Student: The target is an antitoxin SocA-like Panacea domain-containing protein from a Thermoprotei archaeon, and the binder is a nanobody, each numbered sequentially along its chain.

Target: MGRYREVAALLRFLQLEPESDDLRSRLIVQKVVYIAQSCFGIDLGYKFKWYSRGPYSRALGREFGKVVKSLKEGLEVTEVAPSVVHLQDFLRELWRVAGRVDKSEALEIAASLIMLCRDIYPPVKDPVSELMRRKSFLKRDVVESIWGVVKRFGCCSQEGAC

Starting nanobody: QVQLVESGGGLVQAGGSLRLSCAVSGRISSRSAIGWFRQAPGKEREFVATIRVSSDSTLYADSVKGRFTISRDTAKNMVFLQMNSLKIEDTALYYCAVEGGPANPLLRATGGFKYWGQGTQVTVSS

Predicted structure:
């Protein structure tokens, strides 16, 4: 059972609120939540698997309507945990290196690279090449630029680093 | 179980400098941040600075930007807060804290910080 009210708060703070119930909006929500959980330890309670468009949680998909409802019910976000601000910094860098690539596509690439380096067994040694193999239509220079951000934020680091 | 021990607090004149240390024992997630917080008498605990374990990315409260620096020594399992240009309003009990566990409340400045030290007192005199 996920924490869809906290998903709504996260989206409002990051200025990524869905404007409509369409594929683009659903993909943004899916990828942001995956990145928040996987790289930044923001525990929202959703389990992700690899699907045709990268990491996806069926439970979160079923709760999309509840997320939208929470946003409409006067949700106030006055302060956030520092990990949410770190995620915001990640997204700013992501937008910068992705250039004119749509935010939903940039997020899909970032989330896919993170899943390949963290959550796929056996662990993928070269996530860029593996992603290009699975989605040959992507531009390699864009994927490599996003991979740089993923690495700079330590999203592939293993547990027990201390 | 994560244990945190702060040191380096004391009395210092305004404009002076002080370096706080935090010894971290136990295992922490690569997705976690380590932070410094402070609490003056009669006030709520407030965020000062964080550093991410996996990337050394940092954040600072607006009130300390440019004056305070958070850093890590991963070989010694230490986190530091270098405090320069100290002001009387920096007087507080300073806590080291580590994020942990699945309870990560998004709507609080201390959200997600589960493990805390006992604090070290910093007193800035005129």
């Amino acid at each position: 059972m996920g924490r869809y009210r906290e998903v709504a708060a996260l989206l409002r703070f990051l200025q990524l609120e869905p404007e409509s119930d369409d594929l683009r909006s659903r993909l943004i929500v899916q990828k942001v939540v995956y990145i928040a959980q996987s790289c930044f330890g923001i525990d929202l309670g959703y389990k992700f698997k690899w699907y045709s468009r990268g990491p996806y949680s069926r439970a979160l998909g079923r709760e999309f309507g509840k997320v939208v409802k929470s946003l409409k019910e006067g949700l106030e976000v006055t302060e956030v945990a520092p990990s949410v601000v770190h995620l915001q910094d990640f997204l700013r860098e992501l937008w910068r290196v992705a250039g004119r690539v749509d935010k939903s596509e940039a997020l899909e690439i970032a989330a896919s690279l993170i899943m390949l380096c963290r959550d796929i067994y056996p662990p993928v040694k070269d996530p860029v090449s593996e992603l290009m193999r699975r989605k040959s239509f992507l531009k390699r220079d864009v994927v490599e630029s996003i991979w740089g951000v993923v690495k700079r934020f330590g999203c592939c680091s293993q547990e027990g680093a201390c | 179980q994560v244990q945190l021990v702060e040191s380096g607090g004391g009395l210092v004149q305004a404009g002076g400098s002080l370096r706080l240390s935090c010894a971290v024992s136990g295992r922490i997630s690569s997705r976690s941040a380590i932070g410094w917080f402070r609490q003056a008498p009669g006030k709520e605990r407030e965020f000062v600075a964080t550093i991410r374990v996996s990337s050394d990315s940092t954040l600072y409260a607006d009130s300390v930007k440019g004056r305070f620096t958070i850093s890590r020594d991963t070989a010694k399992n230490m986190v530091f807060l270098q405090m320069n240009s100290l002001k009387i309003e920096d007087t507080a009990l300073y806590y080291c804290a580590v994020e942990g566990g699945p309870a990560n409340p998004l709507l609080r400045a201390t959200g997600g910080f589960k493990y805390w030290g006992q604090g070290t007192q910093v007193t800035v005199s005129s």

How do they sit together?

Tutor: Every structure and outcome here is computed, not measured. In CDR1, Arg31 lies against target Ser38, Cys39 and Gly41. In CDR2, Arg52 hydrogen-bonds to the backbone of target Cys39 and Phe153, while Leu59 covers target Pro82, Val85 and His86. CDR3 pairs its backbone with target Ala81. This design is our first reference.

Student: What does Arg31→Lys/Asn104→Val/Pro105→Val do?

Tutor: It scores far below the reference. Arg31 donated a hydrogen bond to the backbone of target Gln37, while Asn104 and Pro105 only grazed the target. Lysine keeps the charge but may not reproduce arginine's bonding. With no reliable pose for this candidate, that remains a guess.

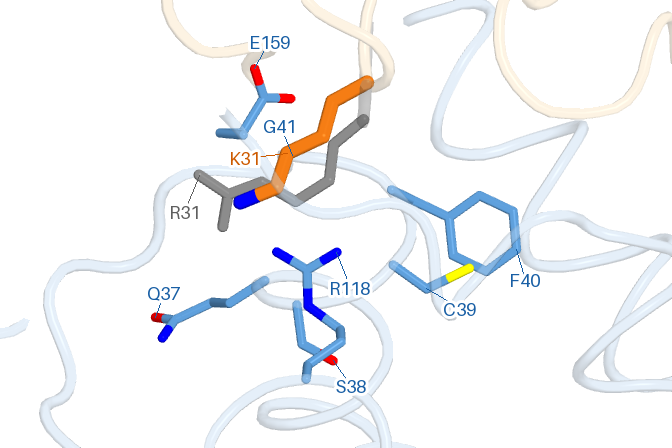
Arg31→Lys near target Gln37, Ser38 and Arg118, with the old side chain gray, the new one orange and target residues blue. Here and below, any dashes link polar atoms that lie close in one sampled model; a bond that most other predictions lack is treated as absent in the text.

Student: And Ser29→Lys/Leu59→Lys?

Tutor: Predicted binding is much weaker, and the placement is uncertain. Ser29 hardly reached the target, but Leu59 covered the largely nonpolar patch around target Pro82 and Val85, where a charge could be costly.

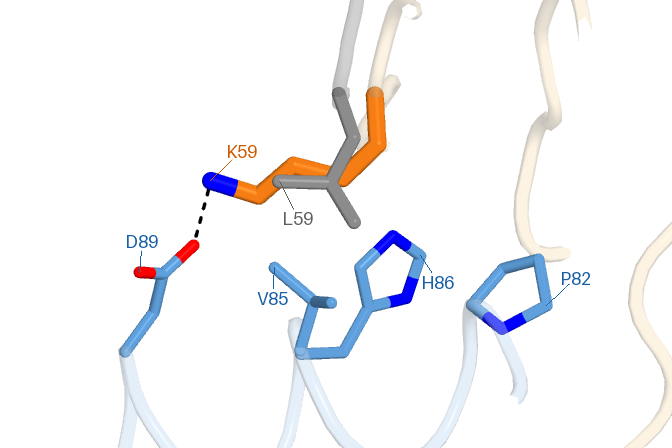
Leu59→Lys beside target Pro82, Val85 and His86.

Student: How about Arg31→Trp/Arg108→Gln?

Tutor: This also scores far lower, without a dependable pose. Arg108 bonded to target Ala81 through its backbone, which glutamine could also do. I therefore suspect position 31, where a rigid ring may fit poorly.

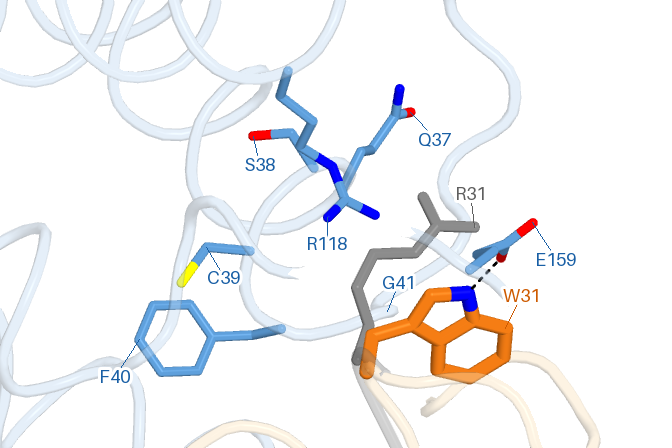
Arg31→Trp near target Gln37, Cys39 and Arg118.

Student: What comes of Leu107→Arg/Gly111→Phe?

Tutor: Weaker predicted binding, with no trustworthy pose. Leu107 only brushed target Ala9 and Glu79, and Gly111 target Ala81 and Pro82, so lost contacts explain little. The loop's shape may be disturbed.

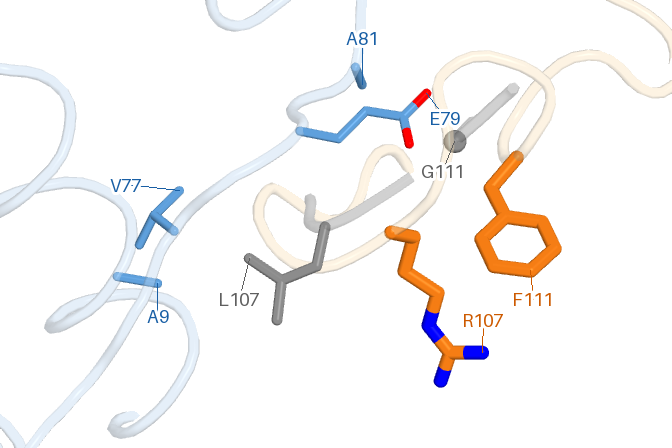
Leu107→Arg/Gly111→Phe near target Ala9, Glu79 and Ala81.

Student: Does Ser30→Ala/Leu106→Ile/Phe113→Tyr change much?

Tutor: It scores below the reference. Alanine lacks the hydroxyl with which Ser30 bonded to the backbone of target Ser157 and Gln158. Leu106 rested on target Glu6 and Val84, and Phe113 on target Pro82. The new arrangement is unresolved, so any of these could matter.

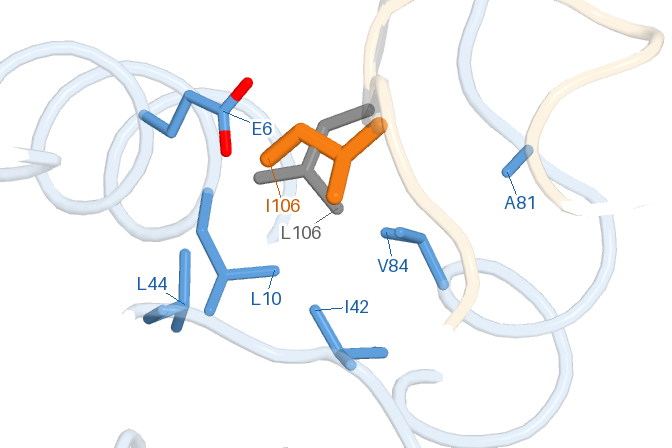
Leu106→Ile among target Glu6, Leu10 and Val84.

Student: And Leu106→Val/Gly111→Met?

Tutor: Predicted binding is far weaker, again with no clear pose. Valine, like isoleucine, branches close to the backbone and might not reproduce leucine's fit against target Val84. Methionine also adds bulk where glycine had none.

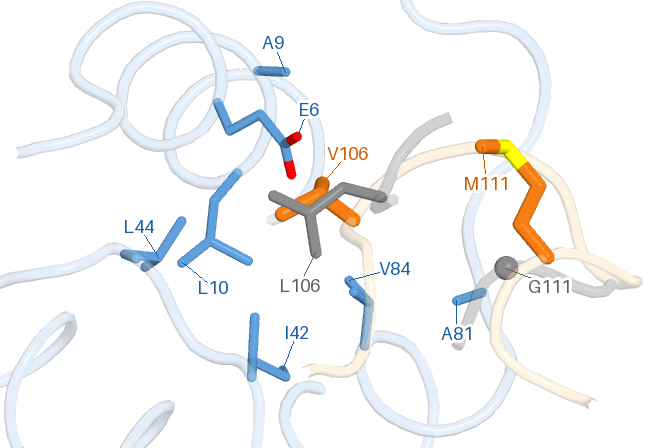
Leu106→Val/Gly111→Met near target Glu6, Ala81 and Val84.

Student: What about Val53→Phe/Leu59→Trp?

Tutor: The candidate scores lower, and its position is uncertain. Val53 had no lasting target contact. Tryptophan may be too bulky for Leu59's place against target Val85 and His86, so both size and polarity could matter there.

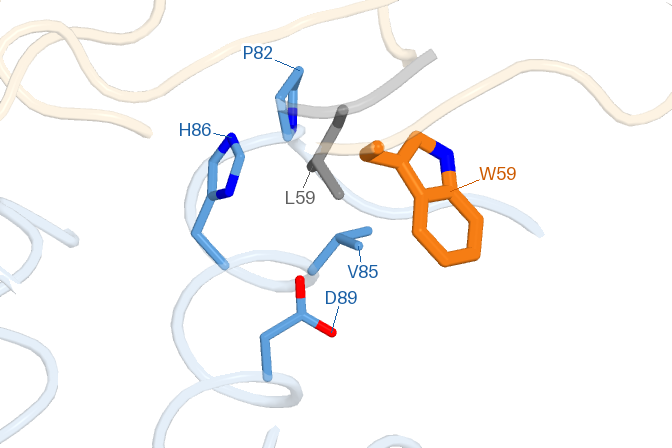
Leu59→Trp beside target Pro82, Val85 and His86.

Student: How does Pro102→Asn/Ala109→Lys fare?

Tutor: It scores about level with the reference. Pro102's packing on target Asp43 fades to a light touch. Ala109's hydrogen bond with target Glu79 goes, and lysine forms no salt bridge in its place. Those contacts seem dispensable, and the starting design stays the reference.

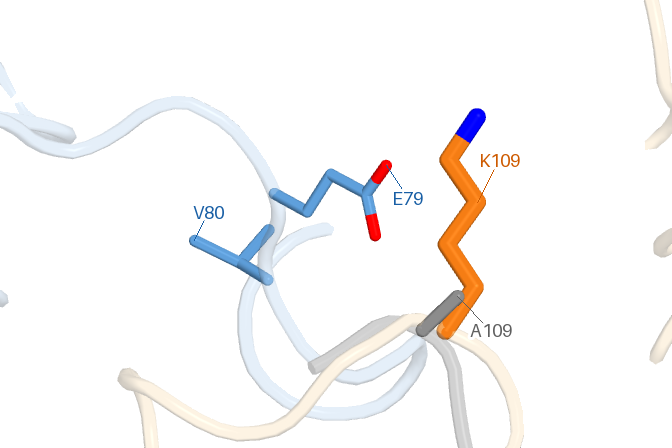
Ala109→Lys near target Glu79 and Val80.

Student: And Arg31→Lys/Gly111→Leu?

Tutor: Predicted binding is much weaker, with no reliable pose. Arg31's bond to target Gln37 may be lost, or leucine may crowd the loop near target Ala81. Both positions have appeared in other low-scoring candidates, but never alone.

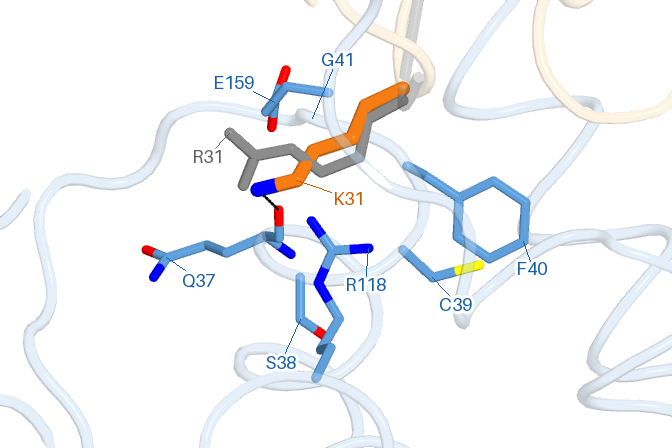
Arg31→Lys near target Gln37, Ser38 and Arg118.

Student: What does Pro102→Val/Ala103→Lys/Pro105→Val give?

Tutor: It scores above the reference and replaces it. Val102 forms backbone hydrogen bonds with target Gly41 and Asp43 and packs against target Ile42 and Ala81. Lys103 hydrogen-bonds with target Arg3 and lies against Asp43. Where Pro105 scarcely touched, Val105 bonds with target Glu6 and Ala81 and nestles against target Ala9, Leu10 and Val84.

Unlike proline, valine has a backbone NH to donate, and its side chain suits these nonpolar neighbors. The credit belongs to the set, though: Pro105→Val also appeared in the first candidate, with different partners.

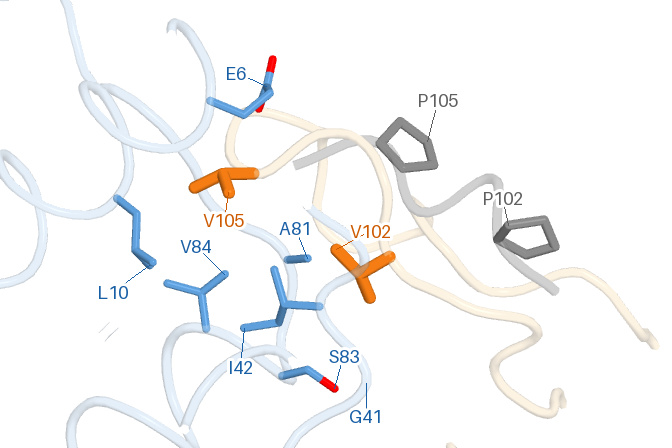
Pro105→Val/Pro102→Val near target Leu10, Ile42 and Val84, with the old binder laid onto the new pose.

Student: On that reference, what about Gly101→Pro/Ala109→Pro?

Tutor: Predicted binding is far stronger, so this becomes the reference. Pro109 packs against target Pro82, which alanine only brushed. Pro101, like the glycine, merely grazes target Gly41. Elsewhere, Ser57 gains a hydrogen bond to target His86, and Glu99 one to the backbone of target Ser83. The prolines may stiffen CDR3 in a shape that fits.

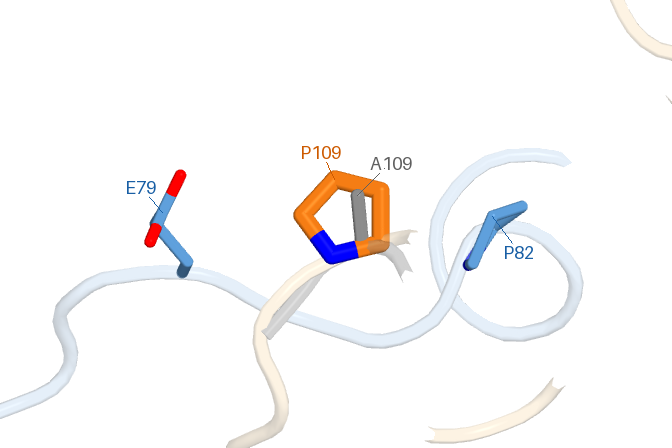
Ala109→Pro beside target Glu79 and Pro82.

Student: And Ile28→Val/Ser29→Pro/Phe113→Leu?

Tutor: That scores below the reference. Positions 28 and 29 make at most glancing contact with the target's tail. Leu113 fails to keep phenylalanine's contact with target Pro82, and Ser57's bond to target His86 disappears. Aromatic rings stack well on proline, which may explain part of the drop.

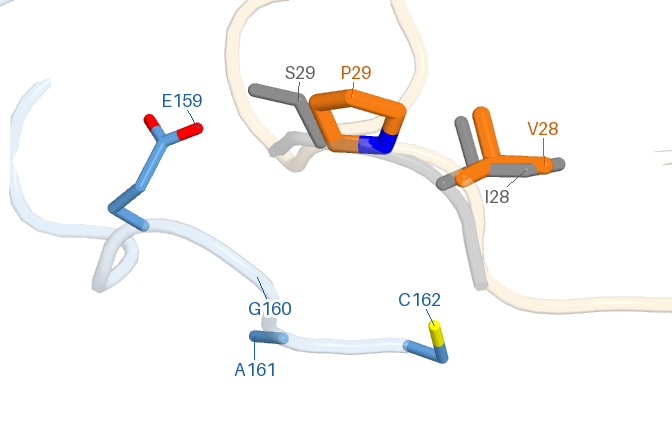
Ile28→Val/Ser29→Pro near target Glu159, Gly160, Ala161 and Cys162.

Student: What happens with Asn104→Tyr/Pro109→Ala?

Tutor: It scores far lower. Tyr104 only skims target Arg3, Glu6 and Ala81, as asparagine did, while Ala109 loses the packing on target Pro82. That supports a role for Pro109, although tyrosine could carry its own cost.

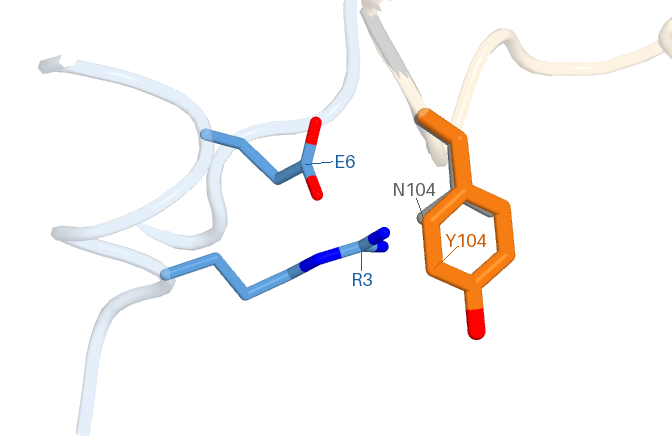
Asn104→Tyr near target Arg3 and Glu6.

Student: And Ile28→Arg/Arg52→Phe?

Tutor: Predicted binding is weaker. Position 28 stays peripheral. Phe52 packs against target Pro82 and His86, but its ring cannot make arginine's hydrogen bonds to the backbone of target Cys39 and Phe153. Ser30 and Arg31 also lose bonds to target Ser157 and Gln37, suggesting that Arg52 helps seat CDR1.

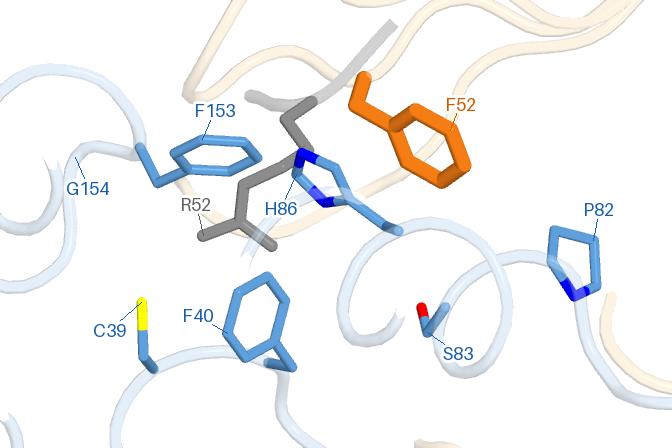
Arg52→Phe among target Cys39, His86 and Phe153.

Student: How about Ser30→Asp/Gly112→Ser?

Tutor: It scores above the reference and takes its place. Asp30 trades serine's bonds to the backbone of target Ser157 and Gln158 for a salt bridge with target Arg118. This may also ease the repulsion between Arg118 and the binder's Arg31. Ser112 only brushes target Ala81 and Pro82, so aspartate is the likelier contributor, though it is not tested alone.

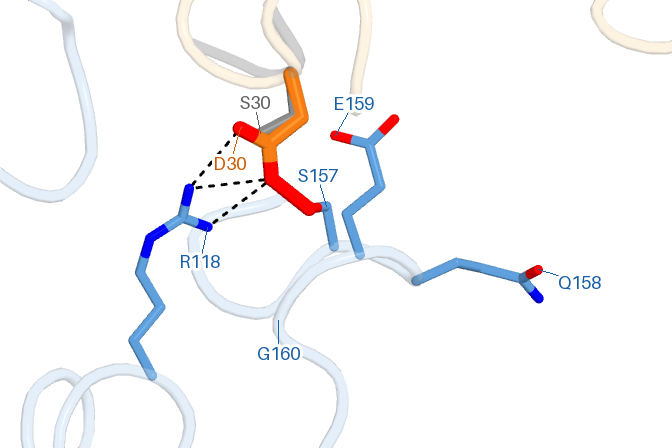
Ser30→Asp near target Arg118, Ser157 and Gln158.

Student: Which design is best overall?

Tutor: This last one, which scores far above the start and has a confidently predicted interface. It carries Ser30→Asp/Gly101→Pro/Pro102→Val/Ala103→Lys/Pro105→Val/Ala109→Pro/Gly112→Ser.

Final nanobody: QVQLVESGGGLVQAGGSLRLSCAVSGRISDRSAIGWFRQAPGKEREFVATIRVSSDSTLYADSVKGRFTISRDTAKNMVFLQMNSLKIEDTALYYCAVEGPVKNVLLRPTGSFKYWGQGTQVTVSS

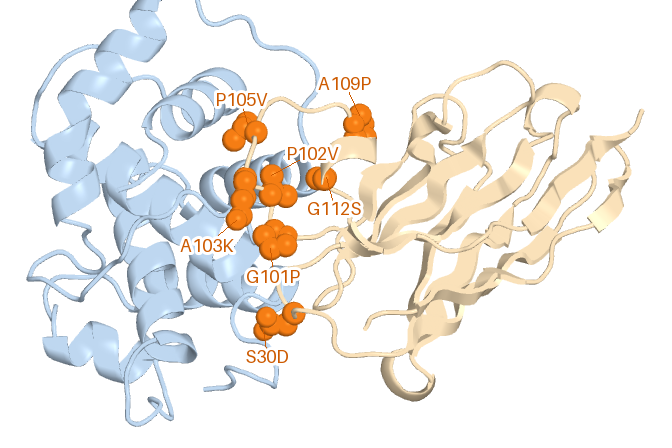
The final complex, with the target pale blue, the binder pale orange and side chains that differ from the start as orange spheres.

Student: So what does this target want from a binder?

Tutor: The predictions favor a CDR3 that offers backbone hydrogen bonds to target Gly41, Asp43 and Ala81, with compact nonpolar side chains at binder positions 102 and 105 facing target Ile42, Leu10 and Val84. They favor proline at 101 and 109, with Pro109, Phe113 and Leu59 gathered around target Pro82. On the polar side, they favor an acid at 30 for target Arg118, and arginines at 31 and 52 to bond with the target's backbone.

They disfavor candidates that replace those arginines, put charge or a large ring at 59, swap Leu106 for isoleucine or valine, or add bulk at 111. Since the mutations come in groups, each single-position preference remains an inference.